# Fitting a minibinder to the helical surface of HmoA

The binder in this study covers a mostly helical surface of the bacterial heme-degrading monooxygenase HmoA, where nonpolar side chains lie among charged ones. Nothing here is measured in a laboratory: structures and outcomes alike are computed predictions.

Target sequence: MIVTVFRSRLKDEGRADYFDLAPQMGALAQTMPGYRSHKVFTAEDGERVVIVEFDDEASQHDWSVNPLHVDAKKQGRANFYAEYSVQVCEVRRESRFKAGGS

Starting binder, 78 residues: QDYKKKAAKAMKKKDFDEIYKYLIYIAKNSKNKGEKAFARGFLILLRKAKKSGSKKALERFTEYFEAYLKGEDYDDGF

Computed backbone of the complex, before any changes:
């Protein structure tokens, strides 16, 4: 399983356009073969973290180079992000807990 | 295989109707799910460019599609 950790901070300008585009990219990701999940987190200081999970490297690669996603990423670099970083990670070990009952 | 060569020839002529037919064929008939998803993405970009009449949108499509035809990609991990 491949996990992408995308950390970013937005510019002040263009936020409305960003918040219009970002959910469309989340919806697109869900249509990709090998998609497992994604979730967006916003820290109290405004940093945004997106966790995206795919089955394997090939599926994650196909997402990264999808032409709709590439176009959106270019808009982001030009207009929305003050900074960002990307880590593409292979999951070596996983453990899950879910509290029982209702 | 022959369709990718036909698409490259069509792209040199800027024959977007022929490129559209190629993308439709791949989206419907490819056995590779990733390739089908690529074709659907390009179809959406091309349809938007044609609907808007935007010269810049068509230039972006052309840039991405030419890179695809060359086997080049924009993999930044994101």
């Amino acid at each position: 399983m491949i996990v992408t950790v995308f950390r970013s901070r937005l510019k002040d300008e263009g936020r409305a356009d960003y918040f219009d585009l970002a959910p469309q990219m989340g919806a697109l990701a869900q249509t990709m073969p090998g998609y497992r999940s994604h979730k967006v987190f916003t820290a109290e200081d405004g940093e945004r973290v997106v966790i995206v999970e795919f089955d394997d490297e090939a599926s994650q690669h196909d997402w990264s180079v999808n032409p709709l996603h590439v176009d959106a990423k270019k808009q982001g670099r030009a207009n929305f992000y003050a900074e960002y970083s990307v880590q593409v990670c292979e999951v070596r070990r996983e453990s899950r807990f879910k509290a029982g009952g209702s | 295989q022959d369709y990718k060569k036909k698409a490259a020839k069509a792209m040199k002529k800027k024959d977007f109707d022929e490129i559209y037919k190629y993308l439709i064929y791949i989206a419907k008939n490819s056995k590779n799910k990733g390739e089908k998803a690529f074709a659907r993405g390009f179809l959406i970009l091309l349809r938007k460019a044609k609907k808007s009449g935007s010269k810049k949108a068509l230039e972006r499509f052309t840039e991405y599609f030419e890179a695809y035809l060359k086997g080049e990609d924009y993999d930044d991990g994101f």

The binder meets this surface with its third and fourth helices and its C-terminal tail. Each design is made from, and compared with, the best one so far, called the parent.

## 1. R60N

R60N is predicted to improve binding. In the binder's fourth helix, R60 forms a salt bridge with target D71; the shorter, neutral asparagine instead packs against target K74 and hydrogen-bonds to it. A neutral amide may suit the neighborhood of this lysine better than another positive charge. Elsewhere, binder D76 gains a hydrogen bond to target S64, while binder K33 and A37 lose touch with target P33 and M32. This design becomes the parent.

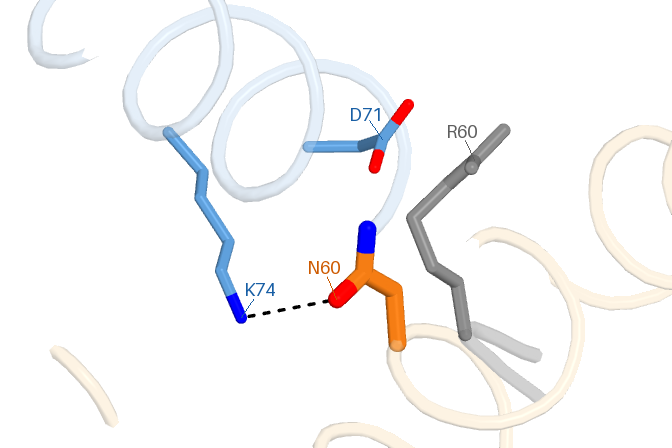
R60N beside target D71 and K74, with the old side chain gray, the new one orange and target residues blue. These views use one predicted model apiece and draw its polar contacts as dashes; the text follows the consensus of the predictions, so the two can differ.

## 2. E63Y

E63Y is predicted to weaken binding greatly. The parent's E63, also in the fourth helix, forms a salt bridge with target K74. Tyrosine cannot supply that negative charge, which probably matters, although the variant has no reliable modelled position in which to check.

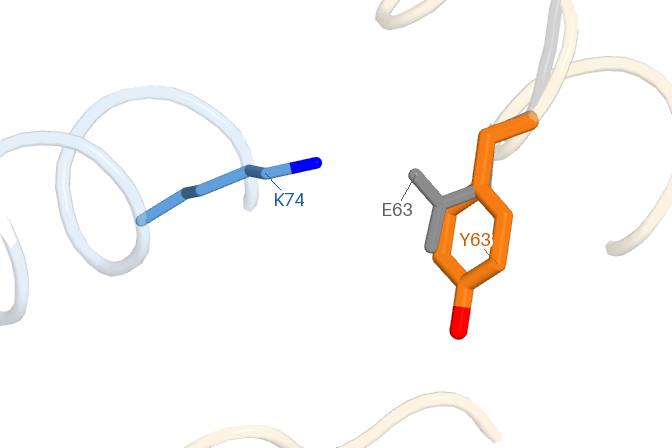
E63Y laid onto the parent's pose, with target K74.

## 3. I44V

I44V leaves predicted binding about the same. Both side chains pack from the third helix against target L68, so isoleucine's extra carbon appears dispensable. Binder K33 and A37 regain their contacts and N60 stops packing on target K74, with no net benefit. The parent keeps I44.

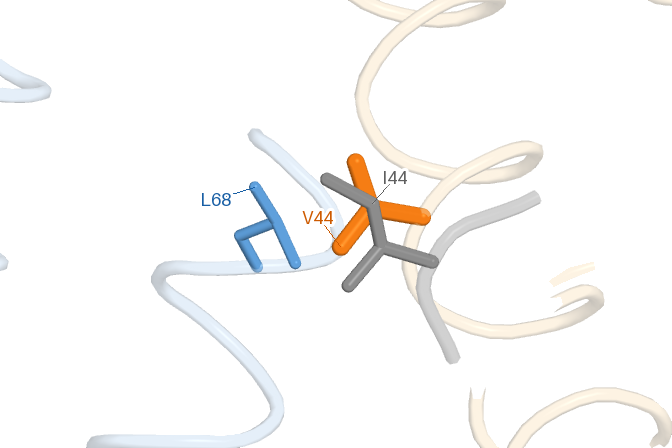
I44V with target L68.

## 4. I44K

With I44K, the design is a poorer predicted binder. Lysine still packs against target L68, so no lost contact explains the result. Since isoleucine and valine serve equally, the likely cost is placing a flexible, charged side chain against a nonpolar one.

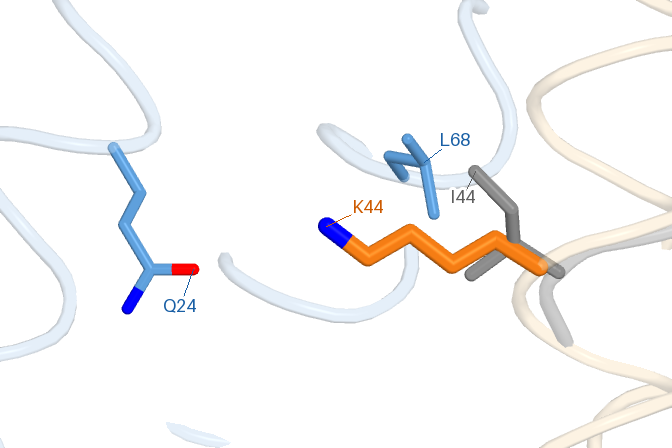
I44K with target Q24 and L68.

## 5. F78L

F78L makes no appreciable difference to predicted binding. At the tip of the binder's tail, leucine preserves the packing against target F6, K73 and V86, and the backbone hydrogen bonds to target S64 and K73. A sizeable hydrophobic group seems sufficient, aromatic or not. The parent retains F78.

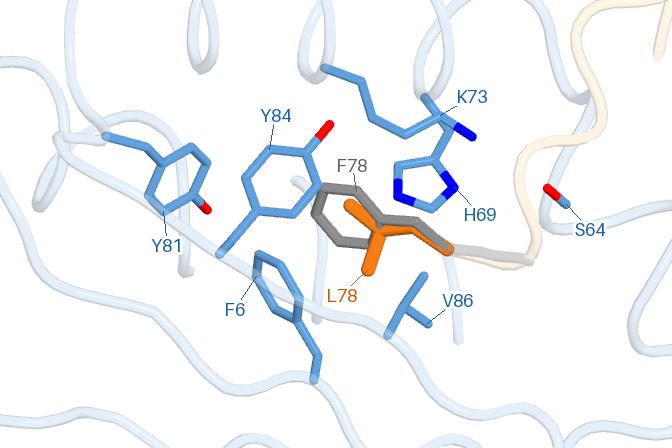
F78L among target F6, S64, H69, K73, Y81, Y84 and V86.

## 6. G41M

G41M is predicted to impair binding severely. Glycine in the third helix only grazes target P67 and L68, which might look like a gap to fill. Yet the methionine variant cannot be placed with confidence, suggesting that the helix lies too close to the target here to accommodate a long side chain.

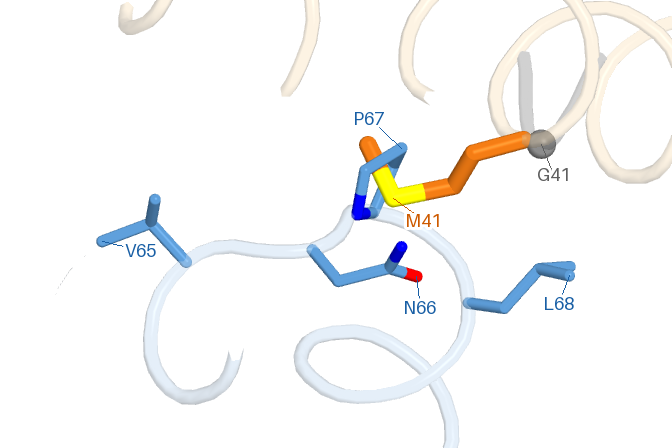
G41M laid onto the parent's pose, with target V65, N66, P67 and L68.

## 7. L45D

L45D is predicted to diminish binding sharply. One helical turn beyond G41, the parent's L45 rests against target P67, L68 and D71. Aspartate would remove hydrophobic packing and bring a negative charge near that of D71. Both are plausible costs, but the variant's docking is too uncertain to separate them.

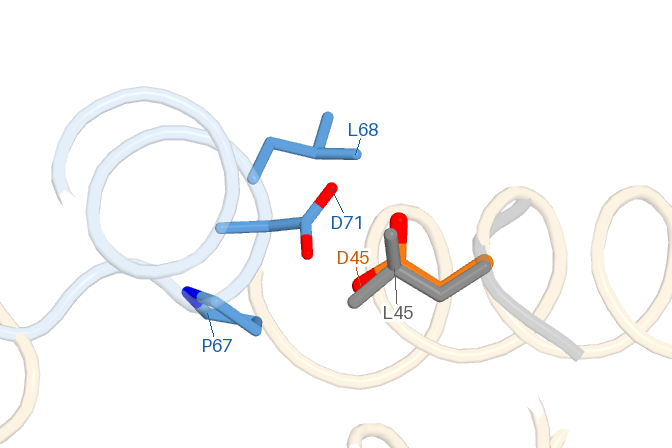
L45D laid onto the parent's pose, with target P67, L68 and D71.

## 8. Y64T and D75L

Together, Y64T and D75L make a far poorer predicted binder. Y64, in the fourth helix, packs against target V70, D71 and K74 and hydrogen-bonds to D71. D75, in the tail, hydrogen-bonds to target H61 and S64 and packs against H61 and V65. Threonine lacks tyrosine's reach, and leucine has no polar side-chain group. No dependable complex emerges, and neither replacement can be blamed individually.

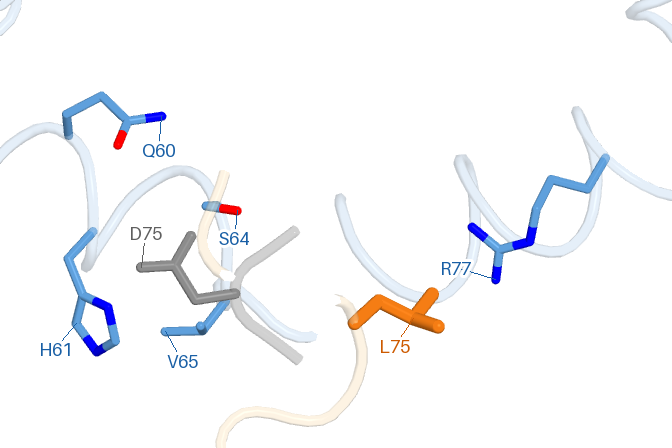
D75L laid onto the parent's pose, with target Q60, H61, S64, V65 and R77.

## 9. Y74L

Predicted binding is essentially unchanged by Y74L. Leucine packs from the tail against target V70, as tyrosine does, although neighboring binder D73 loses its contact with target V65. The ring and hydroxyl apparently add little here. The replacement is not carried forward.

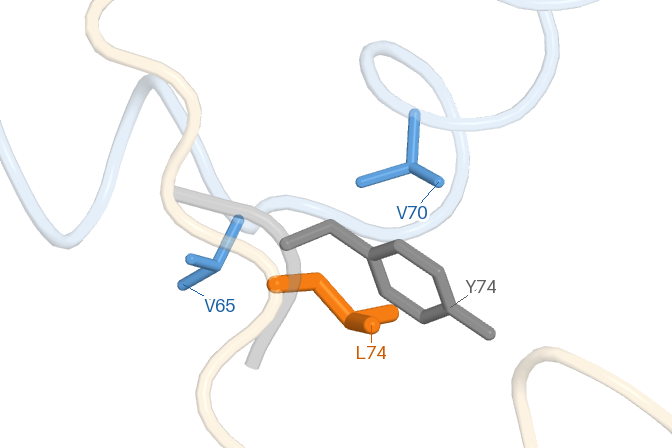
Y74L with target V65 and V70.

## 10. Y64M and F78A

The pair Y64M and F78A is predicted to weaken binding. Methionine packs against target P67 and V70 but gives up tyrosine's contacts with D71 and K74. Alanine keeps only the contact with target V86, and the backbone hydrogen bonds at that position disappear. The salt bridge from binder E63 to target K74 also breaks. Either replacement, or both, could account for the decline.

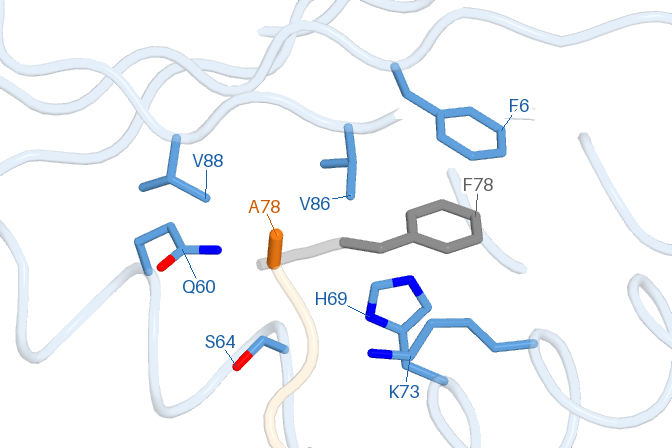
F78A among target F6, Q60, S64, H69, K73, V86 and V88.

## 11. L45F

L45F is predicted to impair binding. Phenylalanine is hydrophobic, like the leucine that fits against target P67, L68 and D71, but its variant finds no well-defined placement. Taken with L45D, this suggests that the position needs a suitable shape as well as nonpolar character.

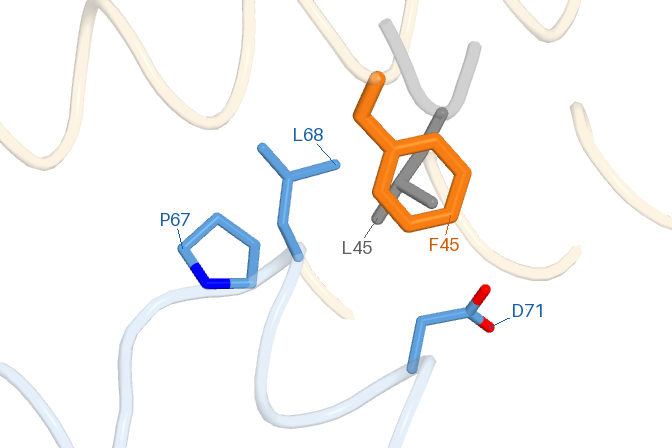
L45F with target P67, L68 and D71.

## 12. N60Y

N60Y yields a poorer predicted binder. Tyrosine still packs against target K74 but loses asparagine's hydrogen bond to it. Binder F38 gains a contact with target D62, and binder K56 no longer lies near the like charge of K74, yet these changes do not compensate. With both arginine and tyrosine trailing asparagine, a compact polar residue seems preferred.

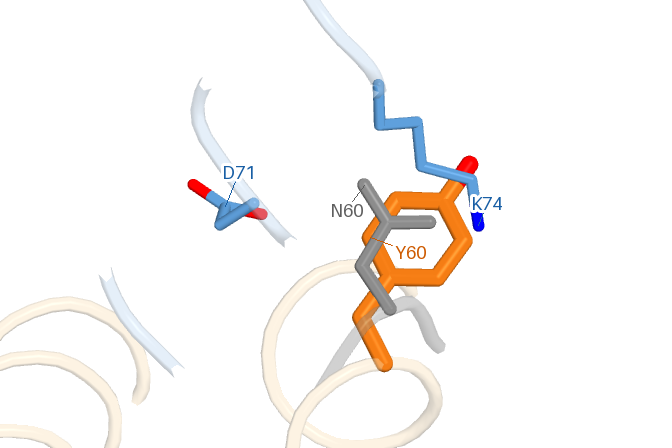
N60Y with target D71 and K74.

## 13. Y64F

Y64F is predicted to diminish binding. The replacement removes only the hydroxyl, through which the parent hydrogen-bonds to target D71, and the arrangement of the complex becomes uncertain. Because position 64 changes alone here, the result points to a role for that hydrogen bond beyond the ring's packing.

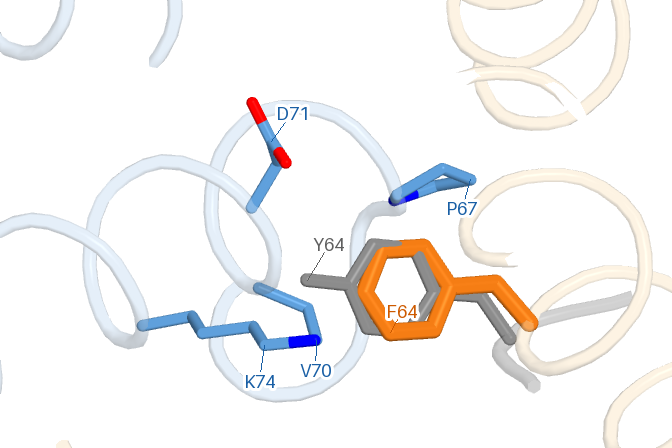
Y64F with target P67, V70, D71 and K74.

## 14. F38A

F38A is predicted to strengthen binding. Phenylalanine in the third helix packs against target V65, N66 and P67, whereas alanine merely brushes the last two. Binder Y68 now reaches target V65, and binder K33 and A37 return to target P33 and M32. Some contacts are lost, including the hydrogen bond from binder D75 to target H61. Removing the ring may let the helices settle more comfortably, though the contacts alone do not establish this. The design becomes the parent.

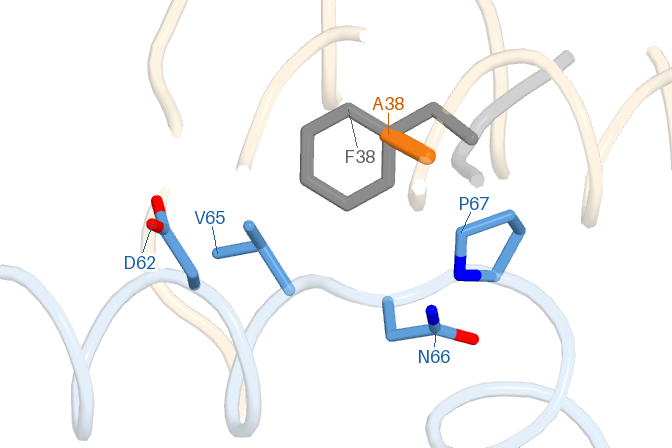
F38A with target D62, V65, N66 and P67.

## 15. L45N and D76S

Combining L45N with D76S is predicted to weaken binding drastically. In the parent, L45 packs against target P67 and L68, while D76 in the tail hydrogen-bonds to target Q60 and S64 and forms a salt bridge with K73. The replacements make the first position polar and the second neutral, and no credible docking remains. The result fits the earlier sensitivity of L45, but the share due to D76S is unknown.

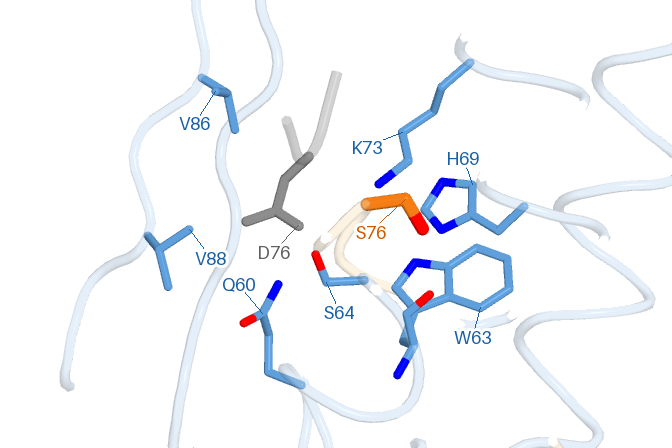
D76S laid onto the parent's pose, with target Q60, W63, S64, H69, K73, V86 and V88.

## 16. I44V and Y74D

I44V with Y74D is predicted to boost binding. Valine maintains the packing against target L68. Aspartate keeps the contact with target V70, trades a backbone hydrogen bond to S64 for one to K73, and adds packing and a salt bridge with K73. Binder D76 also gains contacts with target K73 and R77. Since I44V alone is neutral in an earlier parent, the new charge pairing is the likelier cause, although Y74D is not tested alone. Both replacements are kept.

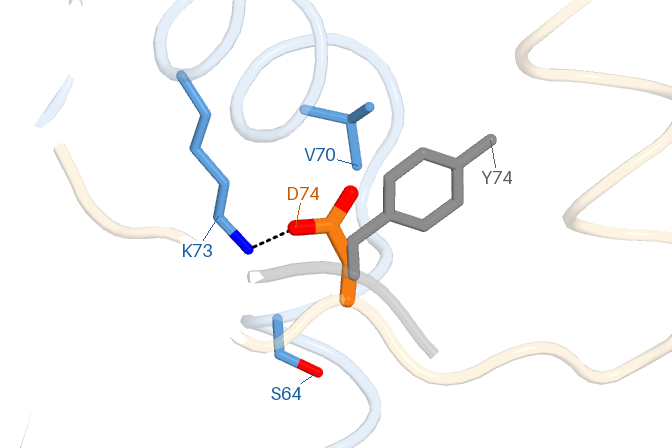
Y74D with target S64, V70 and K73.

## What this target wants from a binder

The best design carries F38A, I44V, R60N and Y74D. It is a far better predicted binder than the starting sequence, and its interface is modelled with confidence.

Final binder: QDYKKKAAKAMKKKDFDEIYKYLIYIAKNSKNKGEKAAARGFLVLLRKAKKSGSKKALENFTEYFEAYLKGEDDDDGF

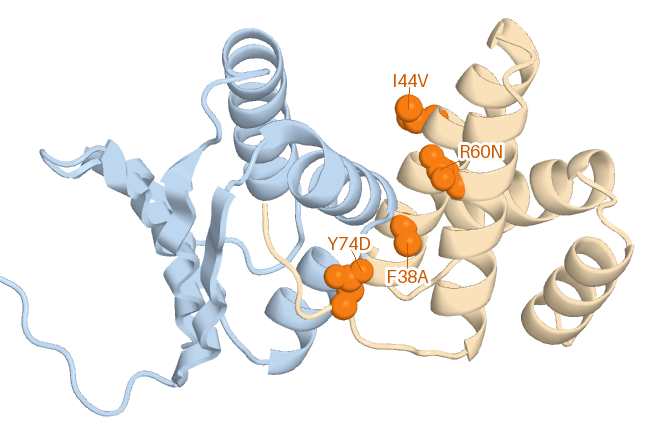
The final complex, with the target pale blue, the binder pale orange and side chains that differ from the start shown as orange spheres.

Over target P67 and L68, the predictions favor a close, nonpolar fit from the third helix: leucine at binder position 45, valine or isoleucine at 44, and small residues at 38 and 41. Binder F42 also packs against target P67, but its role is untested.

Around target D71 and K74, they favor specific polar partners on the fourth helix: tyrosine with its hydroxyl at 64 and glutamate at 63. Asparagine is the best residue tried at 60, although it makes no notable contact in the final model.

In the tail, they appear to favor acidic residues facing the target's positive charges, with binder D74 pairing with K73 and binder D76 with R77. A large hydrophobic residue seems appropriate at 78. Its exact seat is less certain, because in the final model F78 has left target F6 and V86 for a pocket that includes Y18, L21, M25 and F80.

The predictions argue against charge at binder positions 44 and 45, added bulk at 41 and 45, and the loss of the polar groups at 63 and 64. As F38A illustrates, a side chain that touches more of the target does not necessarily make a better predicted binder.